The target is the plasmid transfer protein TraA from an unclassified Embleya, possibly just one domain of it.

Target sequence: MSNPILGDTELITDVALREYCDRARKAFRLLAIELNVSAEELQAFLKEVPDPPAGSGFSPSHKRARLIAGHVRTAADASQHAAASMVRAWRSFERQYELEMNPTKKKSARAFGFEGN

Starting minibinder sequence: SDLVDIAAAAMEKLFDAAEDIFKANGFSPDDESEVYLKRLRAVRKVERRNGNLDDDQRAVIDKEKEKLIKEGKKLDPDFAAKYAALAAADDDD

Structure prediction before any mutation:
């Protein structure tokens, strides 16, 4: 509560955006794991369904299982891509607003030595 | 966490529908212990195929493996041996 209002406000804003991106990244990465596990489990389950009759026009159960599980794997891949995009969103913000995030941290290393706090 | 919970609920309904397809075609479902072995194998496959797991993902995988082994042992006294054989077969790849 004794922190400067302006400094805390900017750090809280930057920290809030960083925290949001990090939380979203973690959620998407955990979702990708769950979807990949479910896809493998679903495939293992469905491939044991008896093959359809010859001449029915349907593929063998192992092919049908792989097709269905493949769609779930695609969802997992999309979730991993979403996680990577959250990393890029934060890194892009950090790069674009470097000066605003660090107003006292200009490109002068000598001045930093006396403000090393 | 909310997204993972929503996804888990959605996948549970998909598995329920898959089980209904089994029953409608006269196929008996696996023993409950075999369902746990299938999921455990699935978790291991995901672990093996993802070389860049972060700490949170590893924790979820490890916790899930521990849960499946614990519950599987309650269902089948031979569960530990079956899992060891399954793990050895997977590692031969």
């Amino acid at each position: 509560m004794s922190n400067p209002i302006l400094g805390d406000t900017e750090l809280i804003t930057d920290v809030a955006l960083r925290e949001y991106c990090d939380r979203a990244r973690k959620a998407f990465r955990l979702l990708a794991i769950e979807l990949n596990v479910s896809a493998e489990e679903l495939q293992a389950f469905l491939k044991e369904v008896p093959d359809p009759p010859a001449g029915s026009g349907f593929s063998p159960s192992h092919k049908r299982a792989r097709l269905i599980a493949g769609h779930v794997r695609t969802a997992a891949d999309a979730s991993q891509h979403a996680a990577a995009s959250m990393v890029r969103a934060w890194r892009s913000f950090e790069r674009q607003y470097e000066l605003e995030m660090n107003p006292t941290k200009k490109k002068s290393a000598r001045a930093f030595g006396f403000e090393g706090n | 966490s909310d997204l993972v919970d929503i996804a888990a609920a959605a996948m549970e309904k998909l598995f329920d529908a898959a089980e209904d397809i089994f029953k409608a075609n006269g196929f008996s479902p696996d023993d409950e212990s075999e369902v746990y072995l299938k999921r455990l194998r699935a978790v291991r496959k995901v672990e093996r195929r993802n070389g860049n797991l972060d700490d949170d993902q590893r924790a979820v995988i490890d916790k899930e493996k521990e849960k499946l082994i614990k519950e599987g042992k309650k269902l089948d006294p031979d569960f530990a041996a079956k899992y060891a054989a399954l793990a050895a077969a997977d590692d031969d790849d």

All structures here are computed, and every outcome reflects how a model rates the predicted interface, not a measurement.

## Step 1

The binder takes isoleucine in place of both Arg39 and Ala42, and methionine in place of Gln57. On the target, Arg39 forms salt bridges with Glu34 and Glu41, Ala42 rests against Glu40 and Glu41, and Gln57 hydrogen-bonds to Arg29. The modelled interface deteriorates sharply, and the starting design remains the current lead. No reliable pose emerges. Lost polar bonds may be responsible, but the replacements cannot be judged separately.

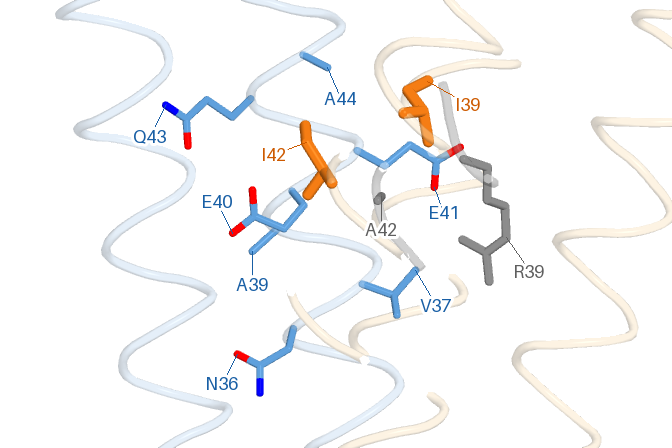
Isoleucine in place of binder Arg39 and Ala42, overlaid on the starting pose near target Val37, Glu40 and Glu41, with old side chains gray, new ones orange and target residues blue. Each close-up shows one of several predicted models, with close polar atoms joined by dashes; some don't hold up in repeat predictions, and the text doesn't count them.

## Step 2

Valine goes in place of binder Ala18, which touches target Phe45. Predicted binding is stronger, and this variant becomes the current lead. Val18 keeps that contact and also reaches target Leu46, so the larger side chain probably fills this hydrophobic patch better.

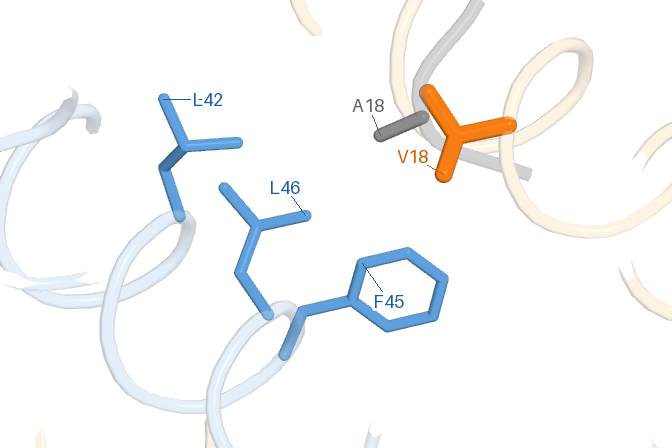
Valine in place of binder Ala18, beside target Leu42, Phe45 and Leu46.

## Step 3

The binder receives glutamate in place of Phe22, leucine in place of Arg39 and threonine in place of Val60. The old residues contact target Val49, Glu41 and Glu34, respectively. By the model, the variant is far less likely to bind, and it is dropped. Its placement is uncertain; putting a charge on a hydrophobic contact and removing the Arg39 salt bridge could both contribute.

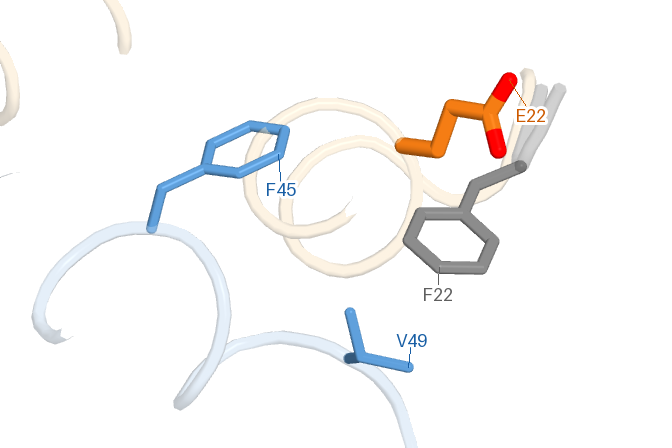
Glutamate in place of binder Phe22, overlaid on the earlier pose near target Phe45 and Val49.

## Step 4

Arginine is tried in place of binder Glu64, which lies against target Val37 and the like-charged Glu41. Predicted binding is essentially unchanged, so the current lead stands. Arg64 forms salt bridges with target Glu34 and Glu41, and the contacts do not explain why this brings no gain.

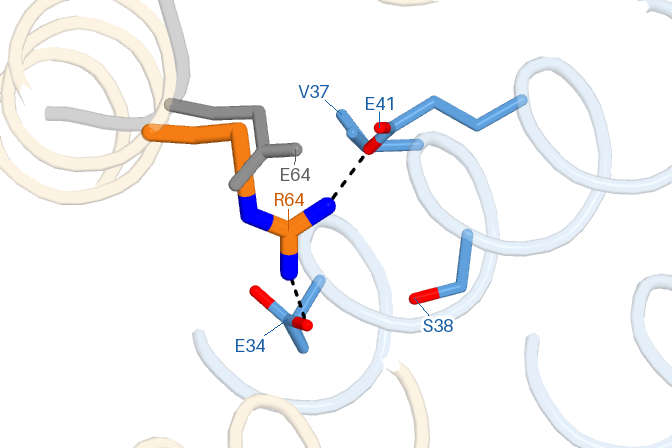
Arginine in place of binder Glu64, with target Glu34, Val37 and Glu41.

## Step 5

This step puts arginine in place of binder Phe15, glutamate in place of Asp56 and glutamine in place of Glu64. On the target, Phe15 touches Glu41 and Leu42, Asp56 touches Leu30, and Glu64 touches Val37 and Glu41. The modelled interface deteriorates, and none of the replacements is kept. Arg15 shifts to target Phe45, which binder Val18 no longer reaches; Glu56 moves to target Lys26, and Gln64 only grazes target Val37. Disrupted hydrophobic packing is a plausible cause.

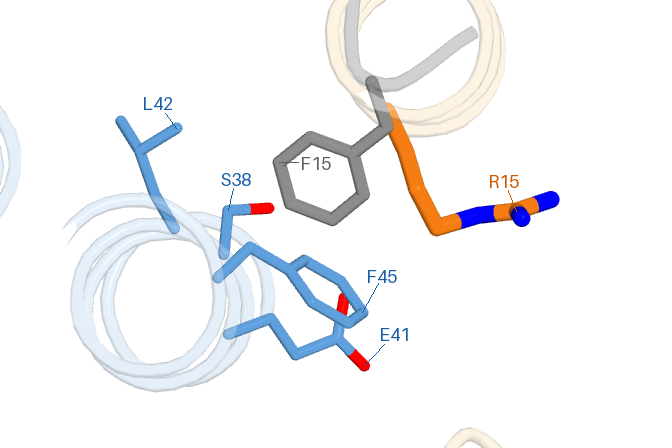
Arginine in place of binder Phe15, near target Glu41, Leu42 and Phe45.

## Step 6

The binder takes phenylalanine in place of Leu3, which contacts target Leu31, and valine in place of Glu64, which contacts target Val37 and Glu41. Predicted binding is much weaker, and both are discarded. The model cannot settle on a pose, leaving the cause open.

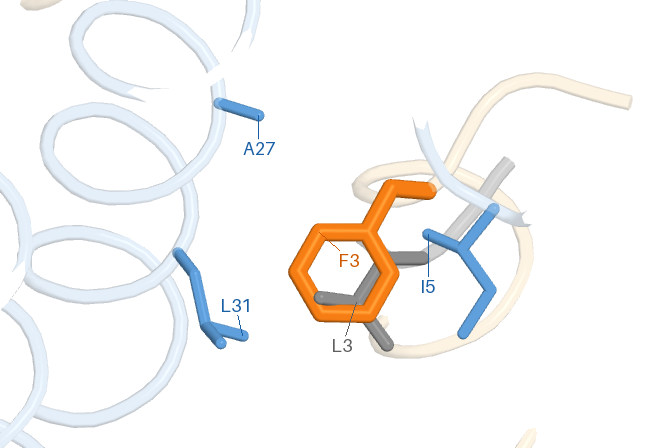
Phenylalanine in place of binder Leu3, near target Ile5, Ala27 and Leu31.

## Step 7

The binder's replacements are leucine in place of Met11, alanine in place of Val18 and valine in place of Pro29. Met11 touches target Ser38, Val18 touches target Phe45 and Leu46, and Pro29 has no consistent partner. The model finds this variant far less likely to bind, and it is set aside without a dependable pose. Undoing step 2 probably costs something, but the starting design tolerates Ala18, so the other replacements likely matter too.

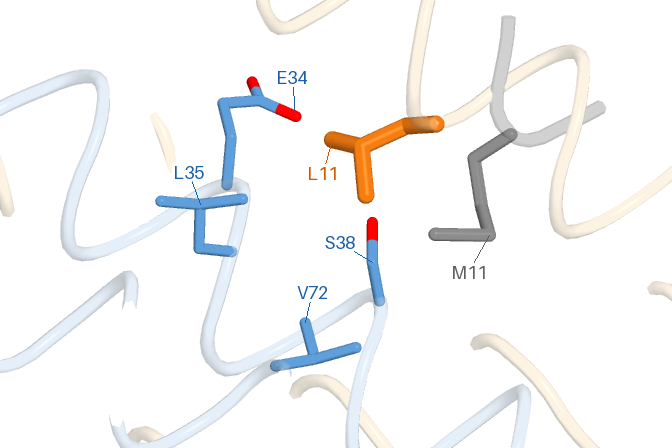
Leucine in place of binder Met11, near target Glu34, Leu35 and Ser38.

## Step 8

Tyrosine goes in place of binder Arg39, the salt-bridge partner of target Glu41. Predicted binding is weaker, so arginine stays. Tyr39 lies against target Glu41 and Phe45, while binder Val35 loses its contact with Phe45. The ring's packing apparently cannot make up for the missing charge pair.

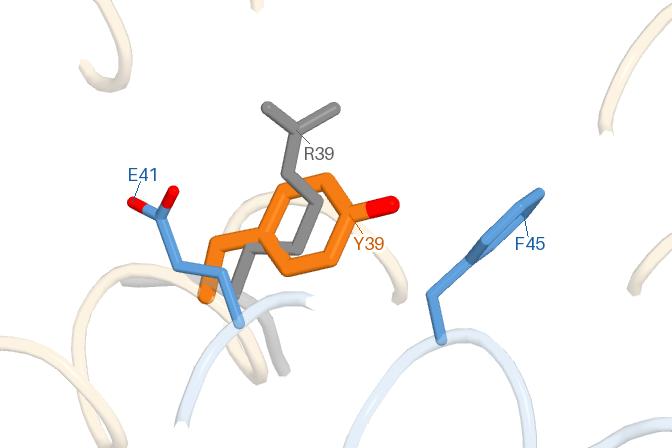
Tyrosine in place of binder Arg39, beside target Glu41 and Phe45.

## Step 9

The binder receives tryptophan in place of Ala7 and arginine in place of both Ala42 and Glu64. On the target, Ala7 brushes Leu31 and Glu34, Ala42 touches Glu40 and Glu41, and Glu64 touches Val37 and Glu41. The modelled interface deteriorates greatly, and the current lead is retained. Trp7 meets target Leu31, Glu34 and Leu35; Arg42 pairs with target Glu40 but approaches the like-charged Lys47; Arg64 repeats its earlier salt bridges. Since Arg64 alone is neutral, bulk at 7 or 42, or repulsion from Lys47, is more suspect.

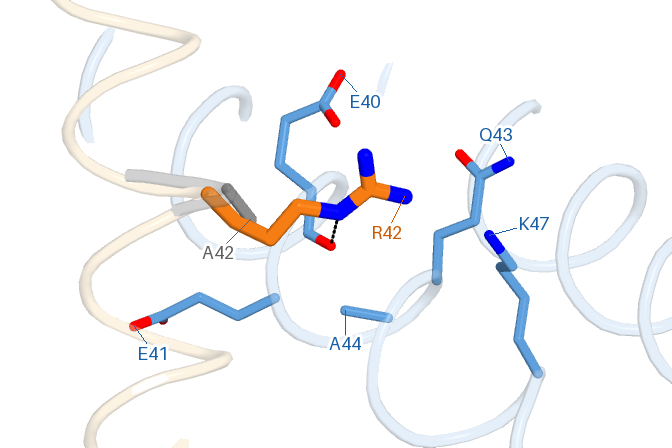
Arginine in place of binder Ala42, near target Glu40, Ala44 and Lys47.

## Step 10

This step combines leucine in place of binder Glu32, which has no regular target contact, with arginine in place of Glu64, next to target Val37 and Glu41. The modelled interface improves, and both replacements enter the current lead. Arg64 again bridges to target Glu34 and Glu41. Leu32 makes no lasting contact, but binder Phe22 and Val35 now reach target Glu48, and binder Arg39 reaches target Phe45. Given step 4, Leu32 or the combination seems responsible, perhaps by removing a negative charge near an acidic surface.

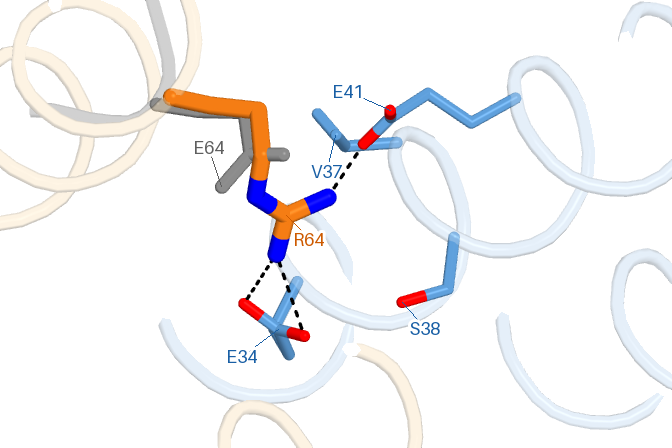
Arginine in place of binder Glu64, with target Glu34, Val37 and Glu41.

## Step 11

The binder takes asparagine in place of Ser1, which grazes target Leu30, and isoleucine in place of Val18, which touches target Phe45 and Leu46. Predicted binding hardly changes, and neither is adopted. Asn1 settles against target Leu30, while Ile18 keeps only Phe45, so a small gain and loss may cancel.

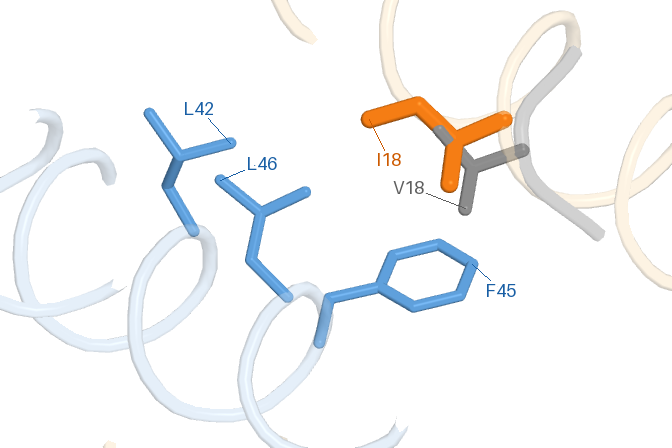
Isoleucine in place of binder Val18, beside target Leu42, Phe45 and Leu46.

## Step 12

The binder receives leucine in place of Val4, aspartate in place of Met11 and tryptophan in place of Phe15. On the target, Val4 contacts Leu30, Leu31 and Glu34; Met11 contacts Ser38 and Leu42; and Phe15 contacts Glu41, Leu42 and Phe45. The variant is less likely to bind, by the model, and is dropped. Trp15 keeps the same partners, Leu4 loses target Glu34, and Asp11 hydrogen-bonds to target Ser38 but loses Leu42. Adding a carboxylate near the target's glutamates may be unfavorable.

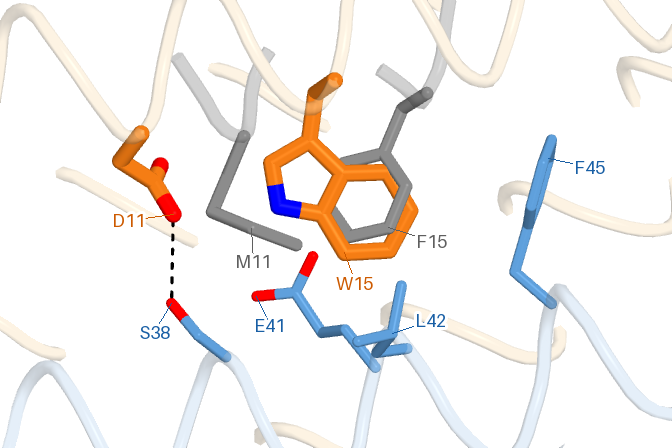
Tryptophan in place of binder Phe15 and aspartate in place of Met11, near target Ser38, Glu41, Leu42 and Phe45.

## Step 13

Tyrosine goes in place of both Ala42 and Arg64 of the binder, with valine in place of Gln57. On the target, Ala42 touches Glu40, Arg64 pairs with Glu34 and Glu41, and Gln57 hydrogen-bonds to Arg29. Predicted binding is far weaker, so the current lead holds. No trustworthy pose is found. As in step 1, crowding at 42 and lost polar bonds are possible causes.

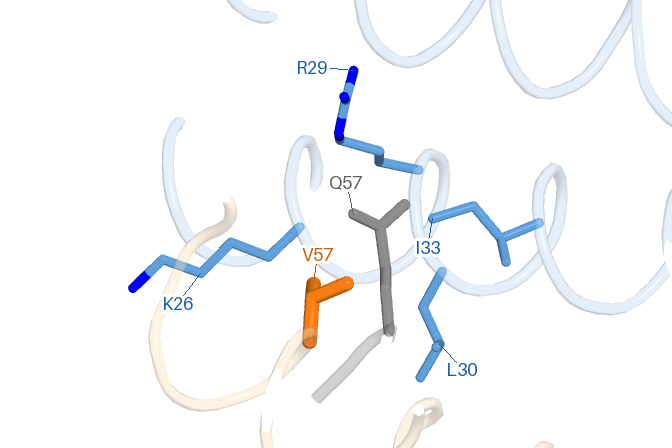
Valine in place of binder Gln57, near target Arg29, Leu30 and Ile33.

## Step 14

The binder takes leucine in place of Met11, which touches target Ser38 and Leu42, and phenylalanine in place of Glu19, which skims target Phe45. The modelled interface deteriorates, and the pair is not kept. Leu11 retains only Ser38, and Phe19 comes no closer to Phe45. Leucine's shorter reach may contribute, with little gained from the ring.

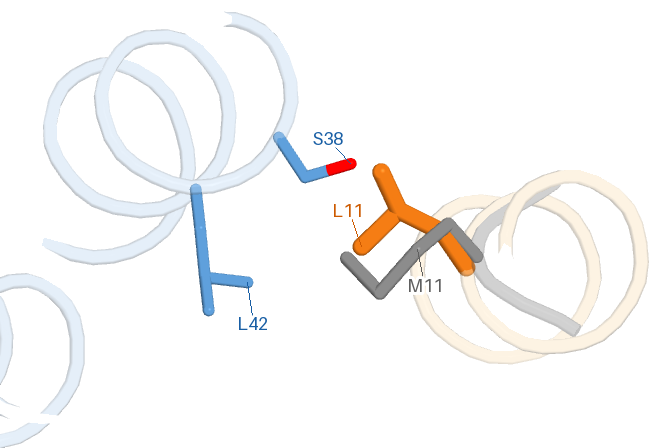
Leucine in place of binder Met11, beside target Ser38 and Leu42.

## Step 15

Valine is tried in place of binder Ala8, which lightly touches target Glu34. The modelled interface is about the same, and alanine stays. Val8 makes firmer contact with Glu34, but a hydrophobic group probably gains little against this charged side chain.

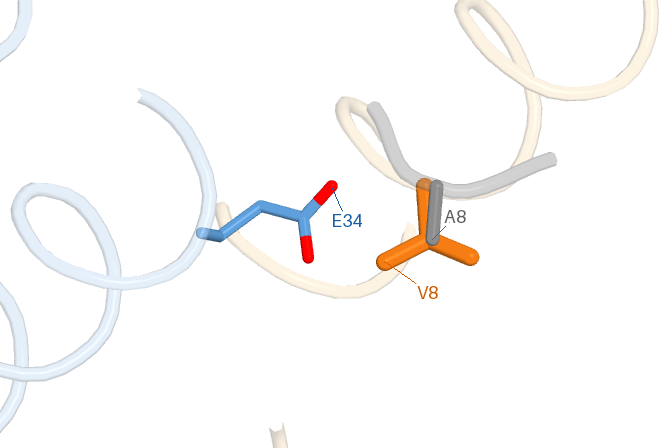
Valine in place of binder Ala8, beside target Glu34.

## Step 16

The binder receives histidine in place of Met11, glycine in place of Phe27 and phenylalanine in place of Val60. On the target, Met11 touches Ser38 and Leu42, Phe27 touches Pro50, and Val60 touches Leu30 and Ile33. Predicted binding is stronger, and the whole set passes into the current lead. His11 lies against target Val37 and hydrogen-bonds to Ser38 and Glu41. Phe60 covers target Glu34 and Val37, while Gly27 nearly loses target Pro50. The new bonds and packing plausibly outweigh that loss, though no single replacement can be credited.

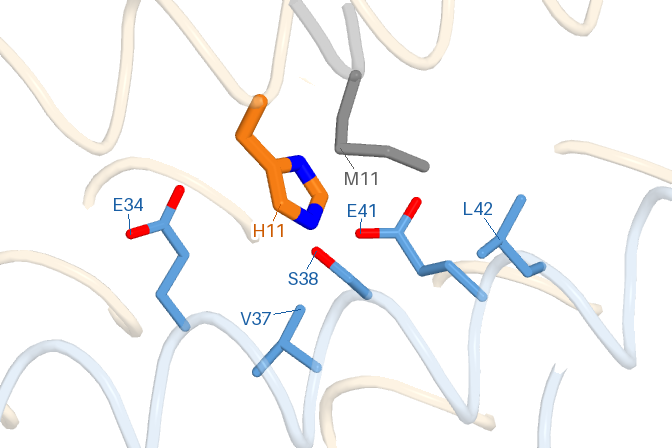
Histidine in place of binder Met11, near target Val37, Ser38 and Glu41.

## Step 17

Tryptophan goes in place of binder Arg39, which pairs with target Glu41 and touches Phe45. By the model, the variant is much less likely to bind, and arginine is retained. Trp39 contacts both residues and hydrogen-bonds to the Glu41 backbone, but the salt bridge disappears and binder Val18 loses target Leu46. As with tyrosine, lost charge and a bulky ring are the likely reasons.

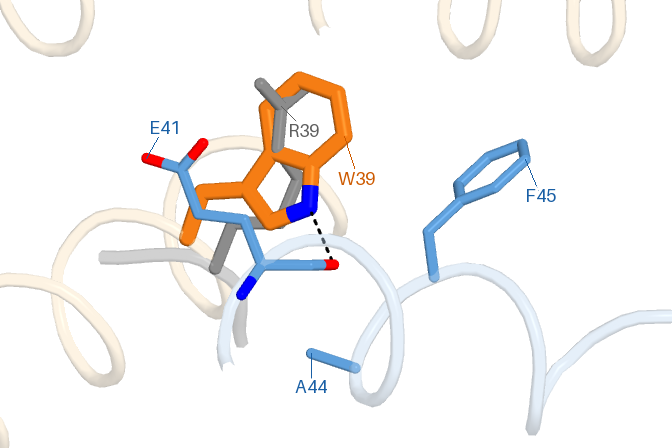
Tryptophan in place of binder Arg39, beside target Glu41, Ala44 and Phe45.

## What the predictions favor

The best design comes from step 16 and carries His11, Val18, Gly27, Leu32, Phe60 and Arg64. Its modelled interface is confidently placed and greatly improved over the start.

Final sequence: SDLVDIAAAAHEKLFDAVEDIFKANGGSPDDLSEVYLKRLRAVRKVERRNGNLDDDQRAFIDKRKEKLIKEGKKLDPDFAAKYAALAAADDDD

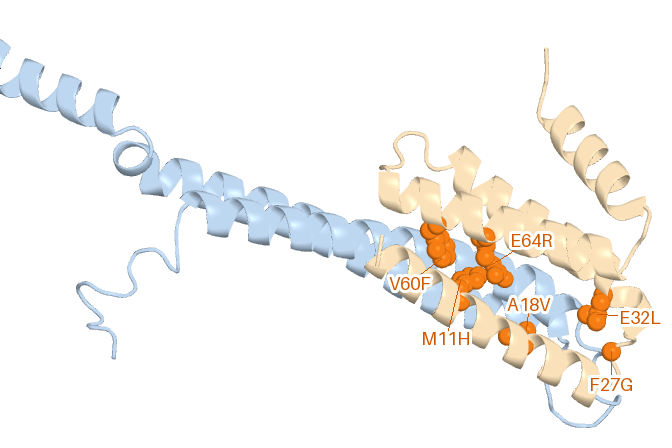
The final complex, with the target pale blue, the binder pale orange and side chains that differ from the start as orange spheres.

The predictions favor hydrophobic cover for target Leu42, Phe45, Leu46 and Val49, supplied by binder Phe15, Val18 and Phe22, with Leu32 and Val35 also meeting Phe45 in the final model. Position 18 suits a compact branched side chain: valine outperforms alanine.

The target's acidic residues are met by positive charges. Binder Arg39 and Arg64 pair with target Glu41, Lys45 and Arg49 with target Glu40, and Lys38 with target Glu48. Arg39 has the clearest support, since every variant lacking it fares worse in the model, whereas Arg64 alone changes little.

With evidence only from combined replacements, the predictions also favor histidine at binder position 11 for bonding to target Ser38 and Glu41, phenylalanine at 60 against target Val37, glutamine at 57 for target Arg29, and a small residue at 42. They argue against aromatic rings at binder position 39 and, less certainly, against charges at 15 or 22, leucine or aspartate at 11, and bulk at 42.